The target is an acetyltransferase of the GNAT family from the bacterium Mariprofundus, and the sequence used here may be only one domain of it. Enzymes of this family move an acetyl group from acetyl-CoA onto an acceptor molecule.

Target sequence: MEIIIEPLARKHNKRGFRCGNDQLNFYIGKIAAQHIKNGVYRIFVLAPKANPTVIIGYYSITTCDVRVESFQPSDRKKLPKSHPLPAGRLARLAVTTKHQGQDFGEKLLIHAMRNFLSAQEAVGMCALFVDAKDESAGNFYRKYGFIQSSDDPLQFYLPTATIRKALNPI

The site considered here is built from several helices, two strand residues and the loops between them. Its surface is mixed. Lys77, Arg142, Lys143 and Lys165 carry positive charge, Asp75, Asp103, Glu106 and Glu135 carry negative charge, and between them lie nonpolar or aromatic residues such as Ile110, Met113, Tyr144, Ile147 and Phe156. The binder is a minibinder of 66 residues, with three helices joined by short loops.

Starting binder: MTVQEKIAAFLRSDLPLDEFARERKRLMRELQRVTGLDEEEFYTLAAAARIQAAIRRQAEAEREAQ

This is the structural model for those sequences.
């Protein structure tokens, strides 16, 4: 199936989205449009190219401040220790139940990393942080090398340098 | 088993998250001892390689479908 990933728009059918998590279903249907309007999140949809009104999956991304203590000790050596650190935040990533297990979450994650890296070229962000809703989501992120935060077992990150190296191989 | 194979197997493991964190530290320390490379740099290269492999796999699947 040929797919497209694009910003959430009115053409997308939000009402039928079911990913197995009530909060993520509610978010895309009821909250996402206001967050886009207020500029607090950017939201991207994965859809079939042949029928782009269908939402197979989505992610939401924004910025955050993190404490240096959120990083593993080996990653703190070159970071300022007395100030909040600017980072990206992948706050939500969801795939419909009928399309799970087909690498669509991976496609969304890779797109989110490219989007993060593009934004990082304009503003300082030292890492991309992700929130895992449960252990299953955490297992998904760790398989791509995301590092578990030292102060929250369901929070993970990748340093910007890692993402740049992954997306711009020599 | 190569260093890259050990890291790849670790990343695909089904360890509980708390065990995953402890095992990562142990594995990186072991590999640093054997290779002499900095723990952070080595893990960075391995994580990047895993993501690159996923990107290549998707591109190859698209070519074969056409």
């Amino acid at each position: 199936m040929e797919i497209i990933i694009e910003p959430l728009a009115r053409k997308h059918n939000k009402r039928g989205f079911r990913c197995g998590n009530d909060q993520l279903n509610f978010y895309i249907g009821k909250i996402a449009a206001q967050h886009i309007k207020n500029g607090v999140y950017r939201i991207f949809v994965l859809a079939p190219k042949a029928n782009p009104t269908v939402i197979i999956g989505y992610y939401s991304i924004t910025t955050c401040d993190v404490r240096v203590e959120s990083f593993q000790p080996s990653d703190r050596k070159k970071l300022p220790k007395s100030h909040p650190l600017p980072a990206g935040r992948l706050a939500r990533l969801a795939v419909t139940t009928k399309h799970q297990g087909q690498d669509f979450g991976e496609k969304l994650l890779i797109h989110a990393m490219r989007n993060f890296l593009s934004a990082q070229e304009a503003v300082g962000m030292c890492a991309l942080f992700v929130d895992a809703k449960d252990e299953s989501a955490g297992n998904f992120y760790r398989k791509y090398g995301f590092i578990q935060s030292s102060d929250d077992p369901l929070q993970f990150y990748l340093p910007t340098a890692t993402i740049r190296k992954a997306l711009n191989p020599i | 088993m190569t260093v890259q194979e050990k890291i790849a197997a670790f990343l695909r493991s089904d360890l509980p998250l708390d065990e995953f964190a402890r095992e990562r530290k142990r594995l990186m320390r072991e590999l640093q001892r054997v290779t002499g490379l900095d723990e952070e740099e080595f893990y960075t290269l391995a994580a990047a390689a895993r993501i690159q492999a996923a990107i290549r796999r998707q591109a190859e699947a698209e070519r074969e479908a056409q």

Each round applies one or more replacements to the best design so far, called the reference. Structures and changes in binding alike are computed by a model that scores predicted interfaces; nothing here is measured.

Following T44S and A49G, both in the binder's helix 3, the target is predicted to be bound far better than by the reference, here the starting design. The starting design has no dependable placement on the target, so its contacts cannot be compared. In the new one, Ser44 hydrogen-bonds to the target's Thr162 and Lys165, while Gly49 makes no steady contact. Ser44 may contribute through its small hydroxyl side chain, but the two replacements are not separated. Both are carried forward.

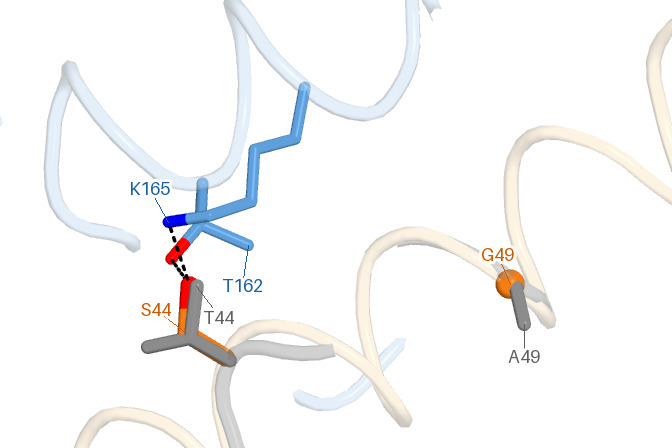
T44S and A49G in close-up, with old side chains in gray, new ones in orange and the target's Thr162 and Lys165 in blue. Dashes in these pictures mark polar contacts in a single prediction; the text follows the consensus of the predictions, so the two can differ.

Changes: T35S in helix 2 and Y43R in helix 3. Predicted effect on the binder's hold on the target: much looser. In the reference, Thr35 has no steady contact, whereas Tyr43 hydrogen-bonds to the backbone of the target's Gly145 and lies against Gly145 and Ile147. The variant has no reliable placement, so what Arg43 would touch is unknown. Losing the aromatic ring beside Ile147 is a likely cause. The reference stays.

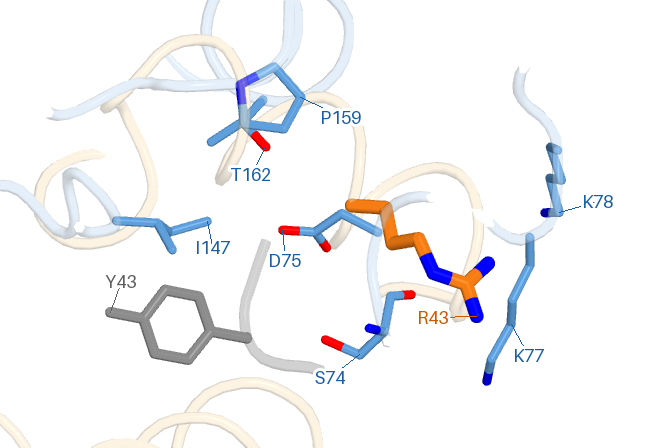
Y43R laid onto the earlier design's pose, near the target's Ser74, Asp75, Lys77 and Ile147.

Predicted effect on affinity of L17I, R24K and K25R in helix 2 with R50N in helix 3: strongly detrimental. Leu17 of the reference makes a backbone hydrogen bond to the target's Glu135 and packs against Glu135, Gly138 and Phe156. Arg24 rests on Ile147, Lys25 makes only slight contact with Gln72, and Arg50 hydrogen-bonds to the backbone of Lys143. None of these contacts can be traced in the variant, whose placement is uncertain. R50N may matter, since asparagine is shorter than arginine and uncharged, but four replacements arrive together. None is kept.

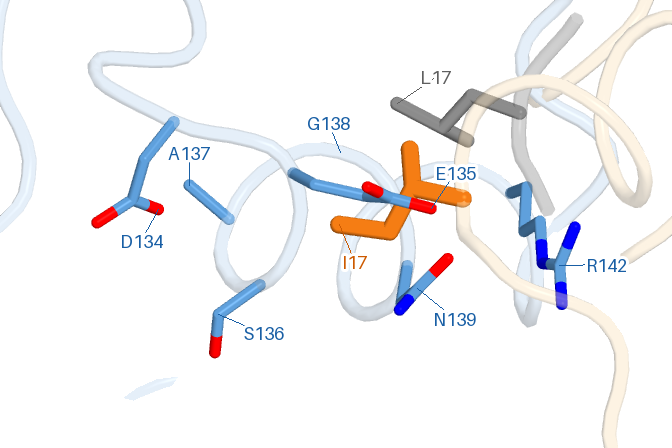
L17I laid onto the earlier design's pose, beside the target's Glu135, Gly138, Asn139 and Arg142.

Versus the reference, the variant with A8E in helix 1 and Y43R in helix 3 is probably much the weaker binder. Ala8 has no steady contact to lose; Tyr43 has its hydrogen bond to the Gly145 backbone and its packing on Gly145 and Ile147. The model again finds no trustworthy arrangement. The loss of the tyrosine ring remains a plausible reason, though A8E cannot be excluded. The reference is unchanged.

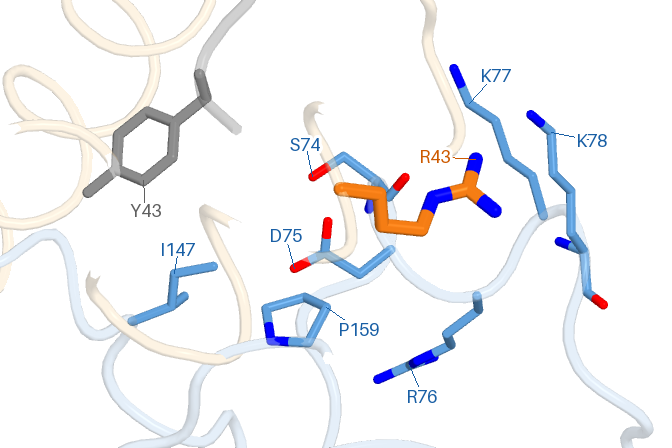
Y43R, paired here with A8E, laid onto the earlier design's pose near the target's Ser74, Asp75, Lys77 and Ile147.

F10L in helix 1 and Y43R in helix 3 together are predicted to weaken binding to the target greatly. This time the variant can be placed. Residue 10 has no steady contact before or after. Arg43 hydrogen-bonds to the target's Ser74, forms a salt bridge with Asp75 and still packs on Ile147, but the contacts of Tyr43 with Gly145 are gone. Elsewhere the binder loses the backbone hydrogen bond from Ser13 to Arg142, the packing of Arg24 on Ile147 and the salt bridge between Glu39 and Lys77. The new charge pairing presumably does not repay these losses. Neither replacement is carried forward.

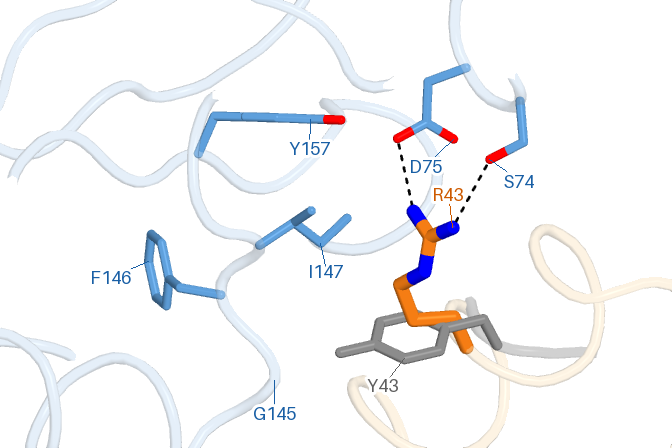
Y43R in close-up, with the target's Ser74, Asp75, Gly145 and Ile147.

Per the model, binding after V3T and F10L in helix 1 with F42Y and R57K in helix 3, relative to the reference, moves upward. Residues 3 and 42 have no steady contact before or after, and Leu10 only grazes Arg142. Arg57 pairs with the target's Glu106; Lys57 keeps that salt bridge and adds one with Asp103. Leu37 also gains a backbone hydrogen bond to Lys77, and Arg50 now packs on Tyr144. The second acidic partner for Lys57 may help, but the gain belongs to the set as a whole. All four replacements join the reference.

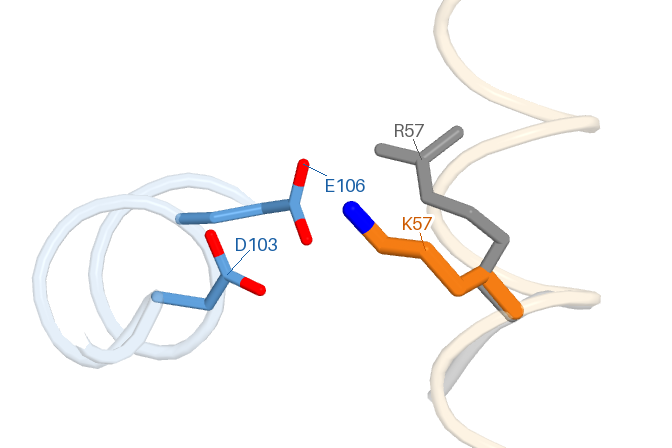
R57K in close-up, with the target's Asp103 and Glu106.

Following F20H in helix 2 and Q52T in helix 3, the target is predicted to be bound far worse than by the reference. Phe20 packs on the target's Arg142, and Gln52 hydrogen-bonds to the backbone of Lys165 while resting on Ala166. No clear placement survives in the variant. Threonine is shorter than glutamine and may not reach the same partners; histidine is smaller and more polar than phenylalanine. The reference stays as it was.

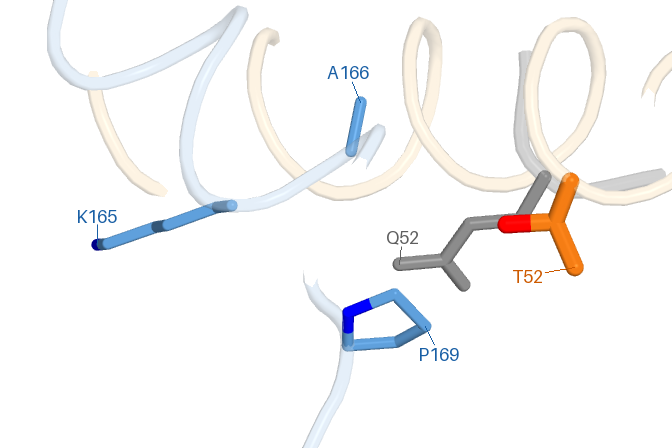
Q52T in close-up, with the target's Lys165, Ala166 and Pro169.

Changes: Q52H and A54Q, both in helix 3. Predicted effect on the binder's hold on the target: much looser. Gln52 is again the residue bonded to the Lys165 backbone and packed on Ala166, and Ala54 sits against the target's Glu106. The variant's contacts cannot be read with any assurance. Glutamine is much bulkier than alanine, so crowding at position 54 is one possible reason. Neither replacement is kept.

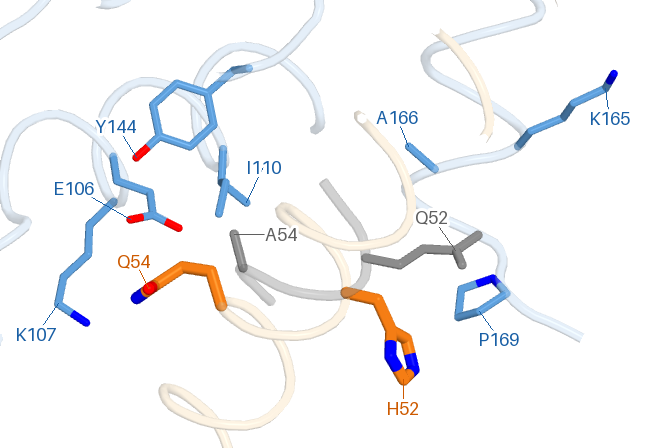
Q52H and A54Q in close-up, with the target's Glu106, Tyr144, Lys165 and Ala166.

Predicted effect on affinity of L17N in helix 2 with E40D, A54V and I55K in helix 3: strongly detrimental. In the reference, Leu17 keeps its backbone bond to Glu135 and now packs on Glu135, Gly138, Asn139, Arg142 and Phe156. Glu40 lies against Ser74 and forms a salt bridge with Lys77, Ala54 touches Glu106, and Ile55 packs on Ile110. The variant offers no dependable view of their successors. Polar asparagine and charged lysine are probably poor substitutes for nonpolar side chains that pack, though the four effects remain entangled. The reference is retained.

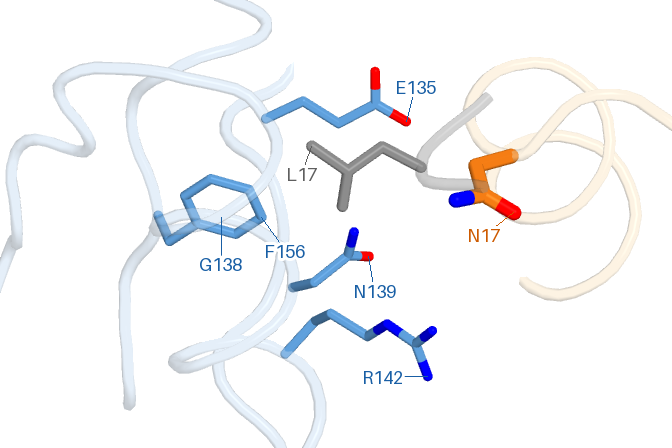
L17N laid onto the earlier design's pose, beside the target's Glu135, Gly138, Asn139, Arg142 and Phe156.

Versus the reference, the variant with F20L and A21I, both in helix 2, is probably much the weaker binder. Phe20 packs on the target's Arg142, and Ala21 makes only marginal contact with Gln148. Their replacements have no settled position in the model. Leucine is nonpolar but smaller than phenylalanine and has no ring, which may leave Arg142 less well covered; the added bulk of Ile21 could also contribute. Both are dropped.

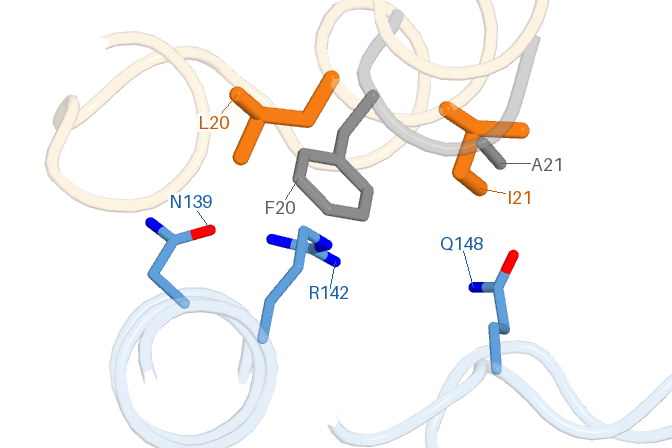
F20L and A21I in close-up, with the target's Asn139, Arg142 and Gln148.

L17P and F20L in helix 2, with Y43N and Q58R in helix 3, are predicted to weaken binding to the target greatly. The first three positions supply the contacts already described with Glu135, Arg142, Gly145 and their neighbors. Gln58 hydrogen-bonds to the target's Glu106 and packs on Lys107. After the replacements the model commits to no arrangement. Asn43, like Arg43 before it, lacks tyrosine's ring, a likely part of the loss, but the shares cannot be told apart. The reference does not change.

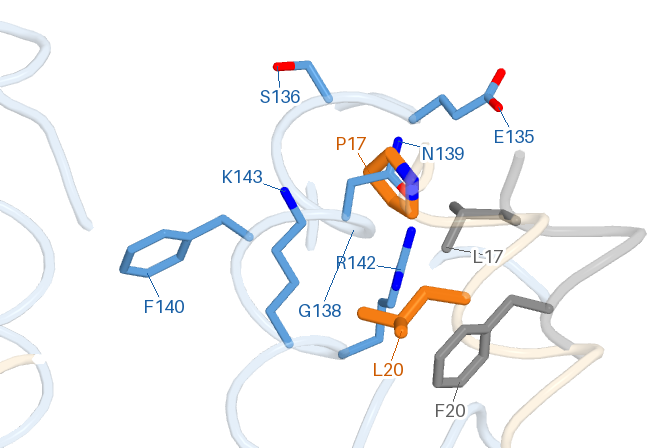
L17P and F20L laid onto the earlier design's pose, beside the target's Glu135, Gly138, Asn139 and Arg142.

Per the model, binding after L17H in helix 2 and Q58K in helix 3, relative to the reference, moves sharply downward. Leu17 gives up a nonpolar side chain that packs across five target residues, and Gln58 gives up its place between Glu106 and Lys107. The variant's own contacts are unresolved. Histidine is more polar than leucine and probably suits the packing less well, while the part played by Lys58 is unclear. The reference carries on.

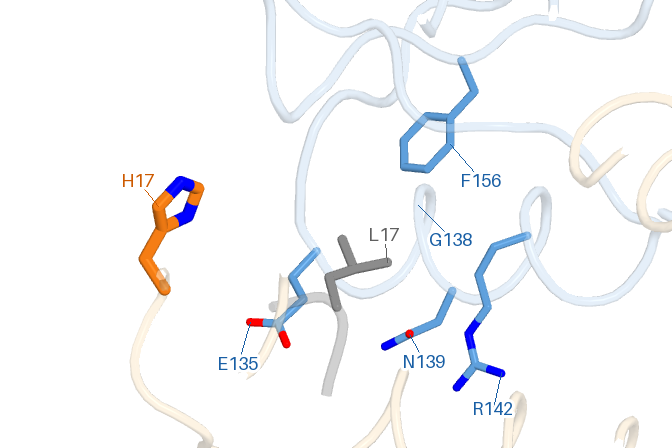
L17H laid onto the earlier design's pose, beside the target's Glu135, Gly138, Asn139, Arg142 and Phe156.

Following R50I and K57Y, both in helix 3, the target is predicted to be bound far worse than by the reference. Arg50 hydrogen-bonds to the backbone of the target's Lys143 and packs on Tyr144; Lys57 forms salt bridges with Asp103 and Glu106. The variant has no firm placement. Tyrosine brings no positive charge to these two acidic residues, and isoleucine cannot hydrogen-bond through its side chain, so either loss may count. Both replacements are set aside.

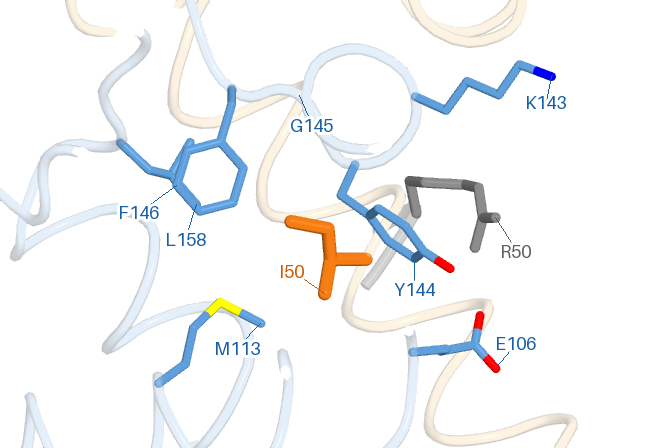
R50I laid onto the earlier design's pose, near the target's Glu106, Met113, Lys143 and Tyr144.

Changes: L17Q in helix 2 and E41W in helix 3. Predicted effect on the binder's hold on the target: much looser. Here the new contacts are visible. Gln17 hydrogen-bonds to the target's Arg142 and Gln148 and packs on Gln148, but loses the contacts of Leu17 with Glu135, Gly138, Asn139 and Phe156. Trp41 has no steady contact where Glu41 forms a salt bridge with Lys165. The links from Ser13 to Arg142, Leu37 to Lys77 and Glu39 to Lys77 also vanish, and Glu40 comes near Asp75, which has the same charge. The lost charge pairing at position 41 is a probable contributor. The reference holds.

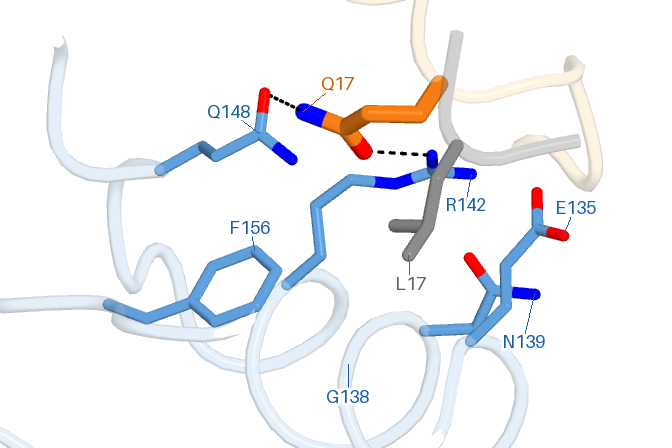
L17Q in close-up, with the target's Glu135, Asn139, Arg142, Gln148 and Phe156.

Predicted effect on affinity of L11M in helix 1 and I51L in helix 3: strongly detrimental. Leu11 makes only light contact with the target's Arg142, Lys143 and Gly145, whereas Ile51 packs on Met113, Tyr144 and Ala166. The model cannot place the variant securely. Both replacements keep a nonpolar side chain, so the contacts do not explain so large a drop; a sensitivity to shape at position 51 is only a possibility. Neither is carried forward.

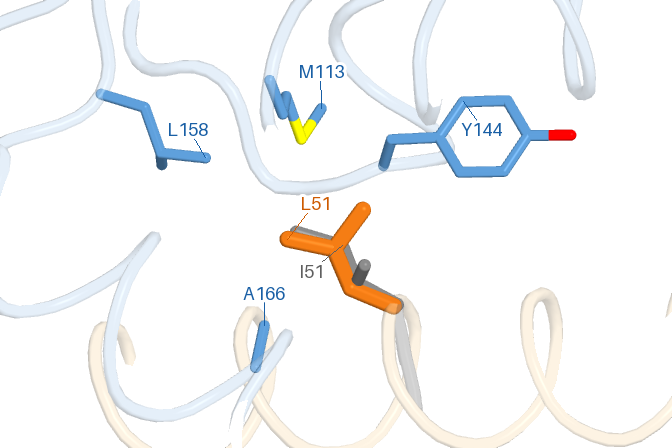
I51L in close-up, with the target's Met113, Tyr144, Leu158 and Ala166.

Versus the reference, the variant with L45F and Q52N, both in helix 3, is probably much the weaker binder. Leu45 packs on the target's Lys165, and Gln52 bonds to the backbone of that same lysine and rests on Ala166. No dependable contacts replace them. Asparagine has the same amide group as glutamine on a shorter side chain, so reach may be what is missing, although the larger Phe45 could be at fault too. The reference remains.

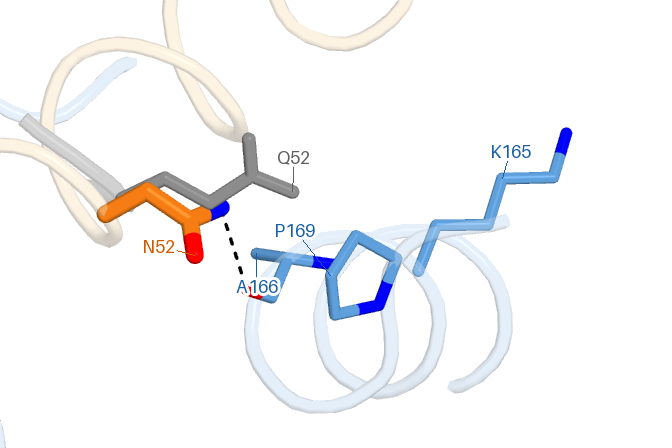
Q52N in close-up, with the target's Lys165, Ala166 and Pro169.

L11M in helix 1, with S44G, R50D and I51S in helix 3, is predicted to weaken binding to the target greatly. Ser44 loses the side chain that hydrogen-bonds to Thr162 and Lys165, Arg50 the one that reaches the Lys143 backbone and Tyr144, and Ile51 the one that packs on Met113, Tyr144 and Ala166. The variant's placement is unresolved. Glycine has no side chain to bond with and serine is small and polar where isoleucine packs, so several losses probably add up. None of the four is kept.

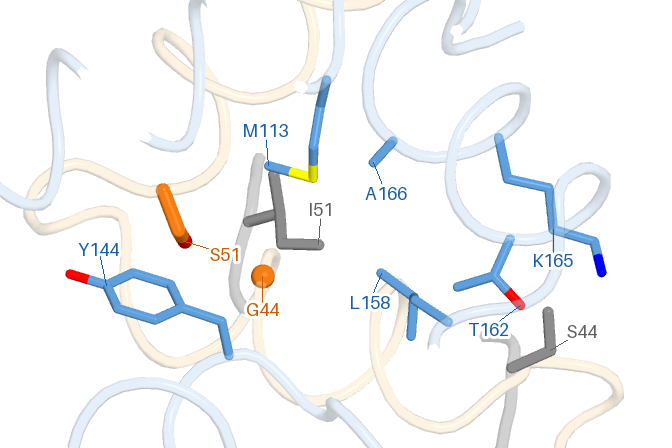
S44G and I51S laid onto the earlier design's pose, near the target's Met113, Tyr144, Thr162, Lys165 and Ala166.

The best design overall is therefore the reference carrying T44S, A49G, V3T, F10L, F42Y and R57K, and it is predicted to bind far better than the starting design.

Final binder: MTTQEKIAALLRSDLPLDEFARERKRLMRELQRVTGLDEEEYYSLAAAGRIQAAIRKQAEAEREAQ

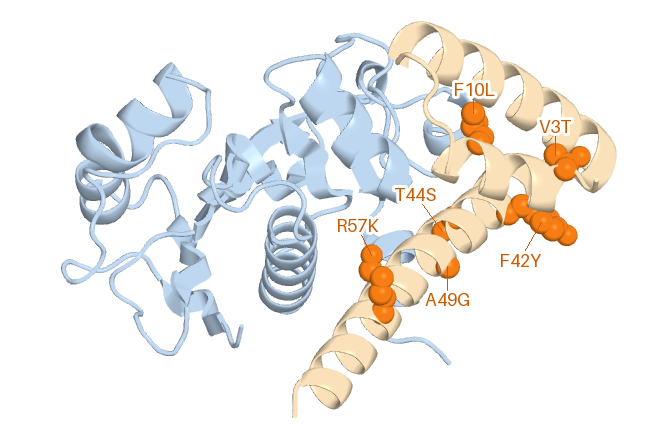
The whole complex, with the target in pale blue, the binder in pale orange and the side chains that differ from the start as orange spheres.

What this target wants from a binder, as far as the predictions go, is a nonpolar core framed by matched charges. They favor leucine at 17, against Glu135, Gly138, Asn139, Arg142 and Phe156; phenylalanine at 20, over Arg142; tyrosine at 43, beside Gly145 and Ile147; and isoleucine at 51, against Met113, Tyr144 and Ala166. Around this core, glutamates at 39, 40 and 41 answer Lys77 and Lys165, and a positive side chain at 57, arginine or lysine, answers Glu106, with lysine also reaching Asp103. Ser44, Arg50 and Gln52 supply hydrogen bonds to Thr162, Lys143 and Lys165, and Ala54 keeps a small side chain beside Glu106.

The predictions advise against polar side chains at 17, a missing ring at 43, a shortened side chain at 52 and added bulk at 54. They also suggest that a new hydrogen bond or salt bridge is a poor bargain when established contacts are lost for it, as with Arg43 and Gln17. All of this keeps some doubt, because every round combines replacements and no position is tested alone.